Q: What surface of the target does this binder cover?

A: It covers a patch of guanyl-specific ribonuclease U1 made mostly of loops rich in glycine and serine, with a few strand residues alongside. The structures here are predicted, and every verdict on binding is computed from them rather than measured.

Q: Here is the target: QGGVSVNCGGTYYSSTQVNRAINNAKSGQYSSTGYPHTYNNYEGFDFSDYCDGPYKEYPLKTSSSGYTGGSPGADRVVYDSNDGTFCGAITHTGASGNNFVQCSY

And here is the starting binder, a nanobody numbered sequentially along its chain: EVQLVESGGGVVQPGGSLRLSCAASGFTIIDYTMSWVRQAPGKGPEWVSSILPGEGITFYADSVKGRFTISRDNSKNTLYLQMNSLRPEDTALYYCAREAPTSSDEYDKSSQGTLVTVSS

In silico complex, binder last:
Amino acid sequence: QGGVSVNCGGTYYSSTQVNRAINNAKSGQYSSTGYPHTYNNYEGFDFSDYCDGPYKEYPLKTSSSGYTGGSPGADRVVYDSNDGTFCGAITHTGASGNNFVQCSY
Amino acid sequence: EVQLVESGGGVVQPGGSLRLSCAASGFTIIDYTMSWVRQAPGKGPEWVSSILPGEGITFYADSVKGRFTISRDNSKNTLYLQMNSLRPEDTALYYCAREAPTSSDEYDKSSQGTLVTVSS
């Protein structure tokens, strides 16, 4: 999947945790949560260093299982919906309303 | 010293409405992700809805979207769940929970729960 470690508004996720989120998303096991789903990138973030899109988003969690249900929280991995390639990470932390800002990596 | 006390459960007919309350003490509710969780008889816990700290972005399980609304009143330090268009499958013990600030998948405090029964 090619995920890298990211810091979202002060919360650190290792490459293992990032890749876990992508794997959970691709498994289809947790689709009743409403994730993964299309990320339209209305904010205009440049993910071209990592992927071309189209994009999906999935919650990032620090637990060893990753996101399997419950509150999605503020943080998301963005990945290429065609092949599961890591594209980036985004967060509601530090953004207004339902908007995102990029995590740092 | 941290407490969550819920109220508002009861028996209601299908299509009816209930409003659950969850009064918080020992912490400021706006600073935490707060959630409603339900547990139907003989089943495991099912997440229902959450509200994030600060501006209060809300999330809902697909099974309740459009019918339930989470909100909070910061002056009363109280979380709410407005449940409309109730169905028999919404019958469950409902409790509120605070997400641990250091772990994004754990609740470090939960209320005891209030029973909601939807039946004719």

The binder's Ser104 only grazes the target's Lys61 and Thr62. What happens to binding with glutamate in place of Ser104?

A: Predicted binding decreases relative to the starting design, which remains the baseline, meaning the best design so far. The mutant has no reliable pose, so its contacts cannot explain why.

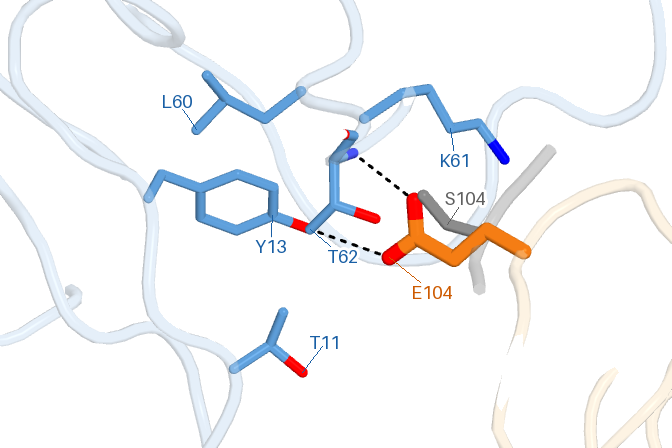
Glutamate (orange) in place of the binder's Ser104 (gray), with target residues including Lys61 and Thr62 in blue. Dashes in these pictures mark polar contacts in a single prediction; only those that persist from model to model count as bonds in the text.

Q: The binder's Leu52 rests against the target's Gly73 and Ala74. Would histidine in place of Leu52 strengthen the grip?

A: No, it weakens the predicted grip, and the binder's placement is uncertain. A polar ring may be a poor substitute for leucine against these small residues.

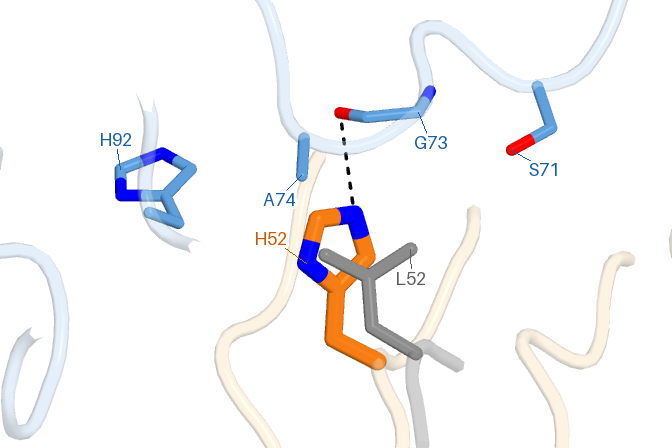
Histidine in place of Leu52, near the target's Gly73, Ala74 and His92.

Q: Should I expect tryptophan in place of Ser104, at that light contact with the target's Lys61 and Thr62, to leave binding intact or change it?

A: Expect a change for the worse. No dependable pose emerges, though the bulky indole may simply lack room.

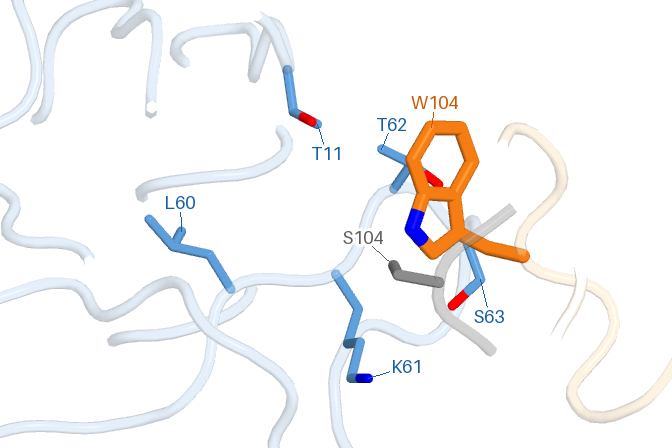
Tryptophan in place of Ser104, overlaid on the baseline pose near the target's Lys61, Thr62 and Ser63.

Q: What happens with phenylalanine in place of Leu52, against the target's Gly73 and Ala74?

A: Computed binding decreases, with no trustworthy pose to inspect. Both side chains are hydrophobic, which suggests that shape or size matters here too.

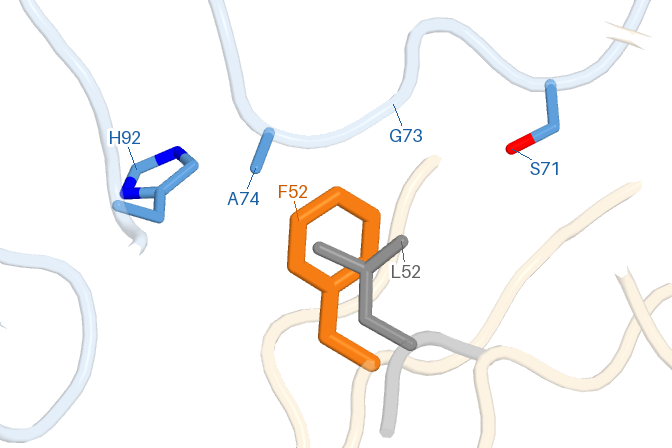
Phenylalanine in place of Leu52, with the target's Ser71, Gly73, Ala74 and His92.

Q: The binder's Ile57 lies against the target's His92 and Gly97. Would serine in place of Ile57 tighten the hold?

A: No, the modelled hold loosens. The new contacts are uncertain, but a small polar serine probably gives up useful nonpolar packing.

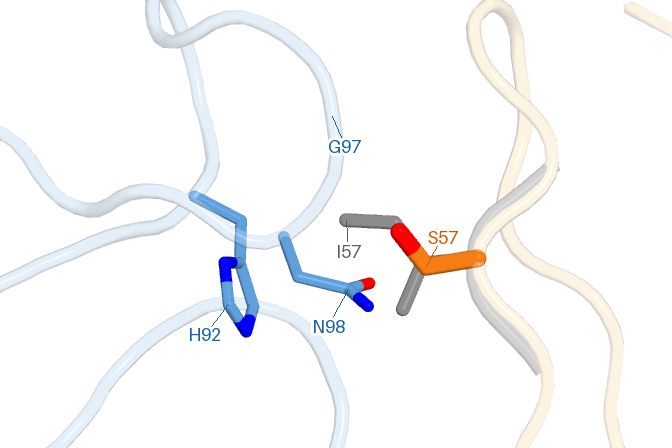
Serine in place of Ile57, overlaid on the baseline pose beside the target's His92, Gly97 and Asn98.

Q: Does tyrosine in place of Leu52, again facing the target's Gly73 and Ala74, preserve binding or change it?

A: The prediction changes for the worse, without a convincing pose. This is the third aromatic replacement to fare worse there, hinting that flat rings fit less well than a branched aliphatic chain.

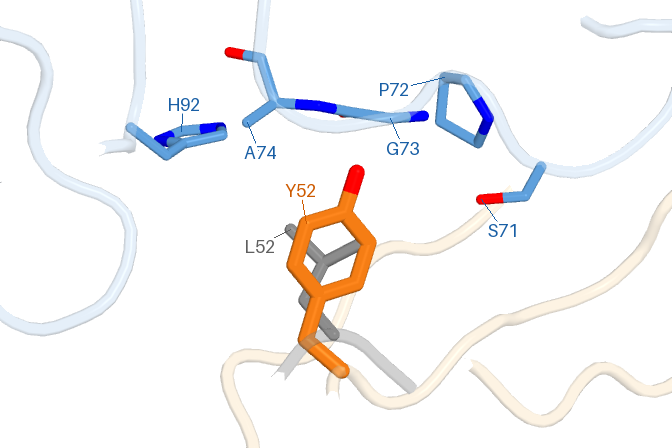
Tyrosine in place of Leu52, near the target's Ser71 through Ala74 and His92.

Q: Suppose I introduce methionine in place of Ser104, which just brushes the target's Lys61 and Thr62. What happens?

A: Predicted binding falls, and the pose is unresolved. Glutamate, tryptophan and methionine differ chemically but are all larger than serine, so size is a plausible common problem.

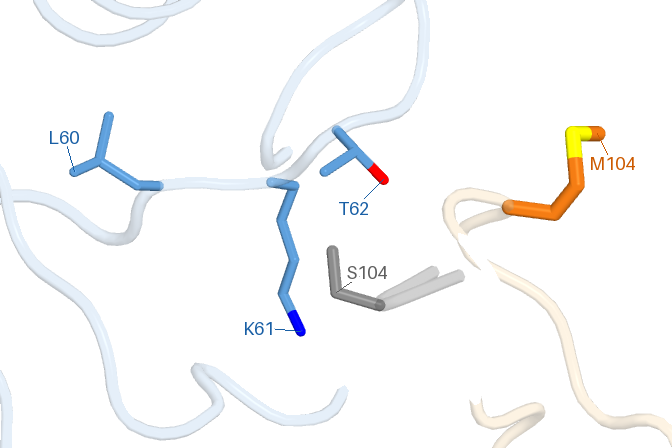
Methionine in place of Ser104, overlaid on the baseline pose by the target's Leu60, Lys61 and Thr62.

Q: The binder's Leu52 meets the target's Gly73 and Ala74, while its Glu55 meets the target's Ser96. Would phenylalanine in place of Leu52, together with serine in place of Glu55, strengthen binding?

A: No, the pair is predicted to weaken it, and gives no reliable contacts. Phenylalanine alone is already unfavorable, so the serine's own effect is unclear.

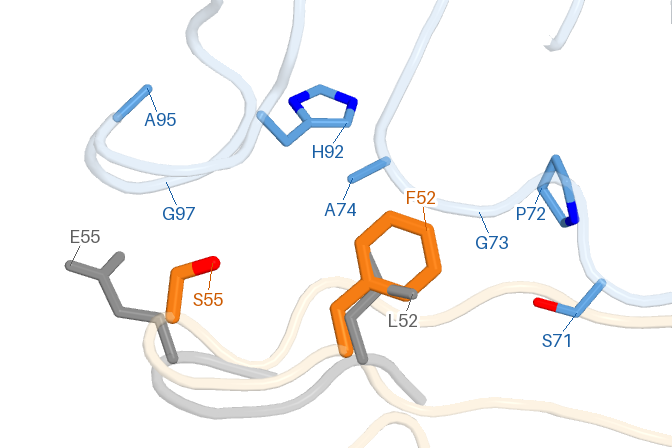
Phenylalanine in place of Leu52 and serine in place of Glu55, with target residues including Gly73, Ala74, Ala95 and Gly97.

Q: The binder's Phe59 sits against the target's Pro72. Should glycine in place of Phe59 leave binding intact or change it?

A: It is expected to change it for the worse. The mutant cannot be placed with confidence, but aromatic rings pack well against proline, and glycine presumably forfeits that contact.

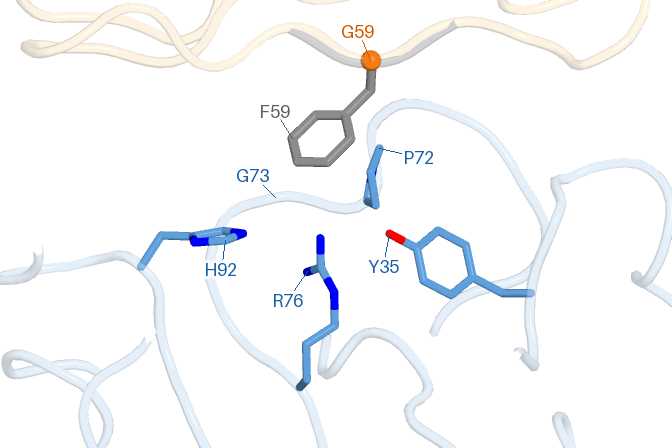
Glycine in place of Phe59, overlaid on the baseline pose near the target's Pro72, Gly73 and Arg76.

Q: Still in the starting binder, Thr33 scarcely reaches the target's Ser71, and Glu55 leans on the target's Ser96. What happens with glutamate in place of Thr33 and tryptophan in place of Glu55?

A: Predicted binding increases greatly, and this mutant becomes the baseline. Glu33 hydrogen-bonds to the target's Ser71. Trp55 hydrogen-bonds to the backbone of the target's Ala95 and covers its Ser96 and Gly97. Glutamate's longer reach and the indole's broad face plausibly suit these loops, but the replacements come together, so neither can be credited alone.

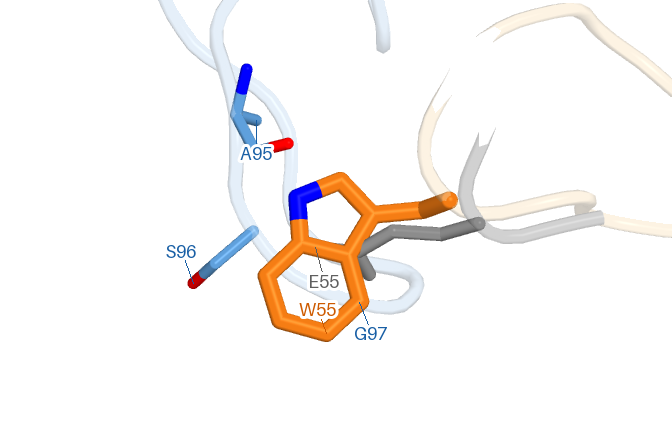
Tryptophan in place of Glu55, with the target's Ala95, Ser96 and Gly97.

Q: The binder's Asp105 lies against the target's Lys61, forms a salt bridge with it, and hydrogen-bonds to the target's Ser63. Would tryptophan in place of Asp105 strengthen the grip?

A: No, the computed grip is far weaker, so aspartate stays. Trp105 only skims the target's Lys61, Gly69, Gly70 and Ser71. It probably suffers from losing the charge pair and hydrogen bond while offering little packing in return.

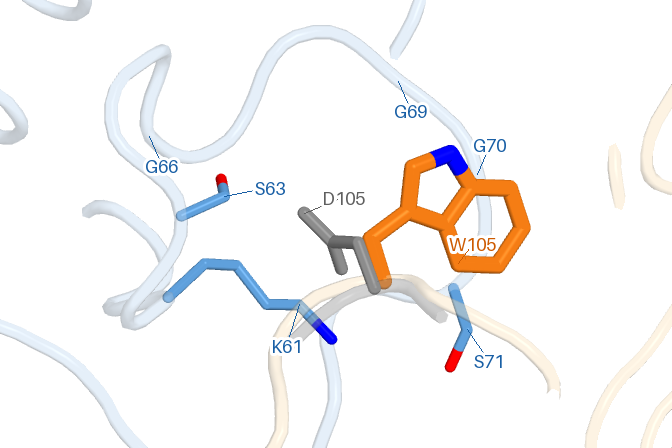
Tryptophan in place of Asp105, near the target's Lys61, Ser63 and Gly69 through Ser71.

Q: The binder's Ser103 hydrogen-bonds to the target's Tyr13 and, through its backbone, to the target's Thr62. Should I expect histidine in place of Ser103 to leave binding intact or change it?

A: Expect a change for the better, and His103 joins the baseline. It keeps those bonds, adds others to the target's Thr11 and Asp75, and nestles against Thr11. The binder's Ser104 also settles against the target's Ser63. A ring that can both donate and accept hydrogen bonds seems well suited to this polar cluster.

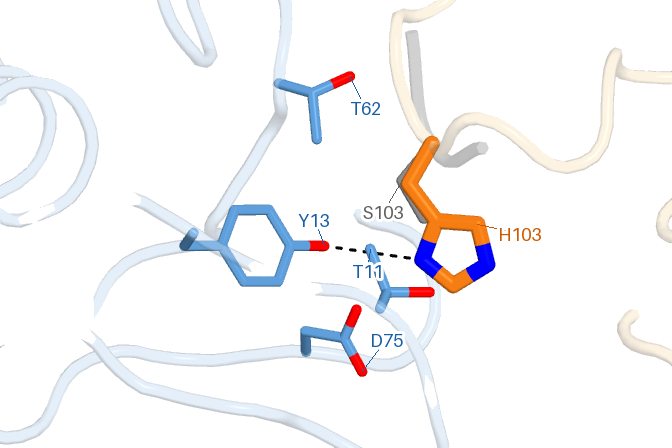
Histidine in place of Ser103, with the target's Thr11, Tyr13, Thr62 and Asp75.

Q: What happens with arginine in place of Glu33, the binder residue that hydrogen-bonds to the target's Ser71?

A: Predicted binding drops sharply, so glutamate stays. There is no credible pose to examine. Arginine's side chain cannot accept a hydrogen bond as glutamate's does, and its length or positive charge may be unwelcome near the target's Lys61.

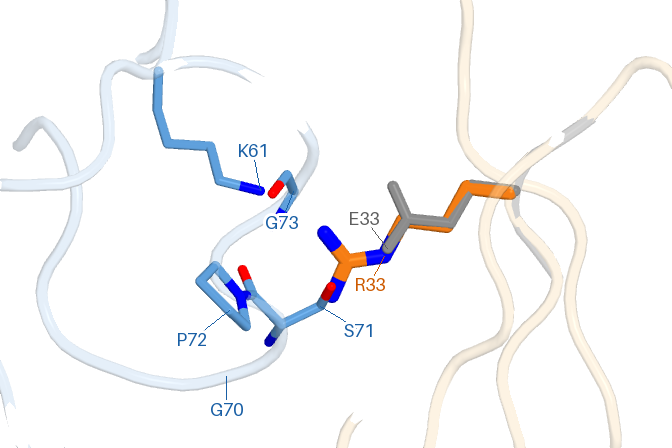
Arginine in place of Glu33, overlaid on the baseline pose near the target's Lys61 and Gly70 through Gly73.

Q: On this baseline, would histidine in place of Leu52, which still rests on the target's Gly73 and Ala74, strengthen binding?

A: No, modelled binding is much weaker, and leucine stays. His52 keeps the contact with Ala74 but loses Gly73, and the binder's Trp55 and Ile57 both lose their packing against the target's Gly97. The binder's Trp47 does gain contact with the target's Pro72. Leucine may help seat its neighbors as well as fitting its own site.

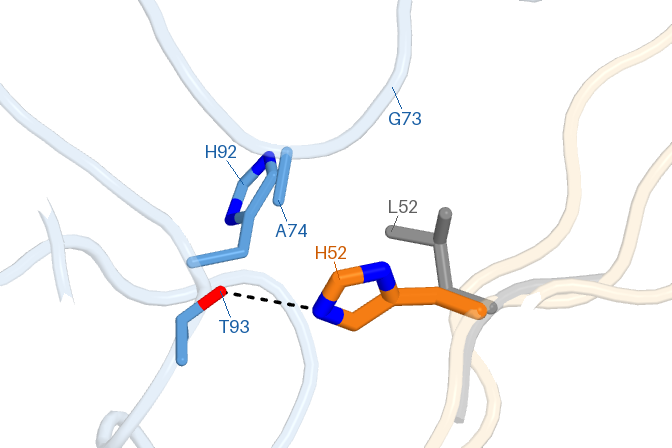
Histidine in place of Leu52, with the target's Gly73, Ala74, His92 and Thr93.

Q: The binder's His103 bonds to the target's Thr11, Tyr13, Asp75 and Thr62. Does tryptophan in place of His103 preserve binding or change it?

A: It changes predicted binding for the worse, so histidine stays. Trp103 retains only a backbone hydrogen bond to Thr62, and the binder's Ser104 loses its packing against the target's Ser63. The site appears to reward histidine's compact hydrogen bonding over aromatic bulk.

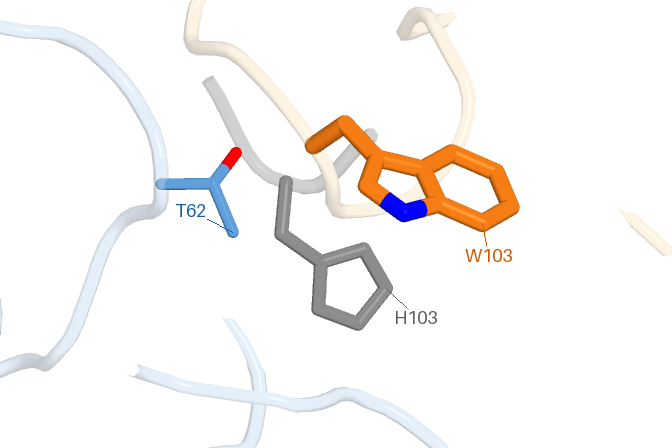
Tryptophan in place of His103 beside the target's Thr62, with the baseline binder overlaid on the mutant's pose.

Q: The binder's Ile57 now touches the target's His92, Gly97 and Asn98. What happens with valine in place of Ile57?

A: Predicted binding increases, and valine is carried forward. Val57 keeps only the His92 contact, while the binder's Trp47 gains packing against the target's Pro72. The contacts do not readily explain the gain, since Trp47 does the same in the unfavorable His52 mutant. Valine may fit more easily while keeping the nonpolar character that serine lacks.

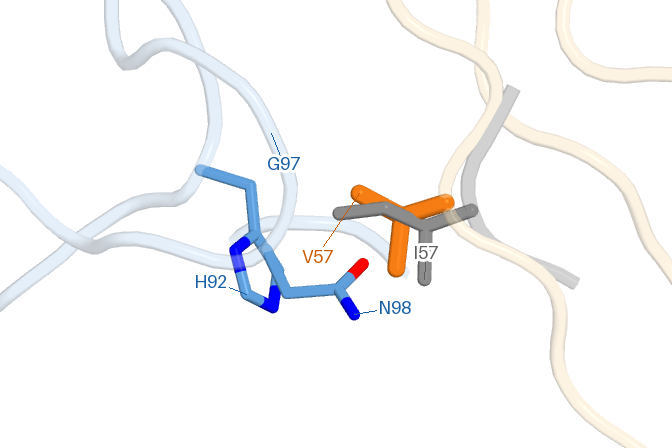
Valine in place of Ile57, with the target's His92, Gly97 and Asn98.

Q: Which design ranks highest overall?

A: The one combining Glu33, Trp55, Val57 and His103. Its predicted binding is far better than the starting design's, and its interface is modelled with confidence.

Its sequence is: EVQLVESGGGVVQPGGSLRLSCAASGFTIIDYEMSWVRQAPGKGPEWVSSILPGWGVTFYADSVKGRFTISRDNSKNTLYLQMNSLRPEDTALYYCAREAPTHSDEYDKSSQGTLVTVSS

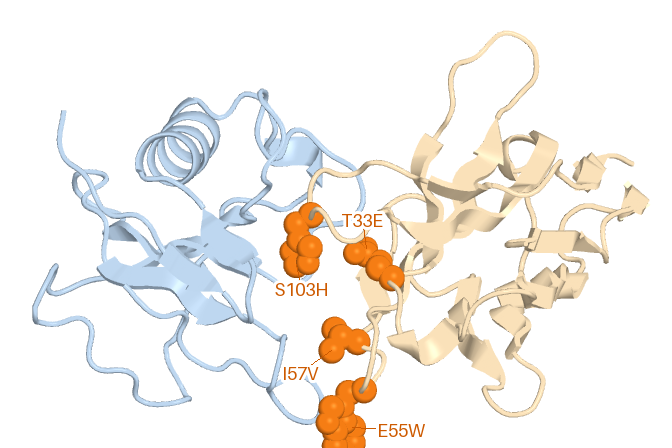
The whole final complex, with the target pale blue, the binder pale orange, and side chains that differ from the start as orange spheres.

Q: So what does this target want from a binder?

A: The predictions favor nonpolar packing over its loops. The binder's Trp47, Phe59 and Leu52 cover the target's Gly70 through Ala74, and a small, branched hydrophobic residue at binder position 57 meets the target's His92. They also favor Glu33 and Trp55, judged as a pair, reaching the target's Ser71 and its Ser96 and Gly97 respectively.

Elsewhere they favor matched polar groups: histidine at binder position 103 for the target's Thr11, Tyr13 and Asp75, a small serine at 104 beside the target's Ser63, and aspartate at 105 for the target's Lys61. On the binder, they argue against aromatic rings at 52, larger residues at 104, arginine at 33, serine at 57, glycine at 59, and tryptophan at 103 or 105.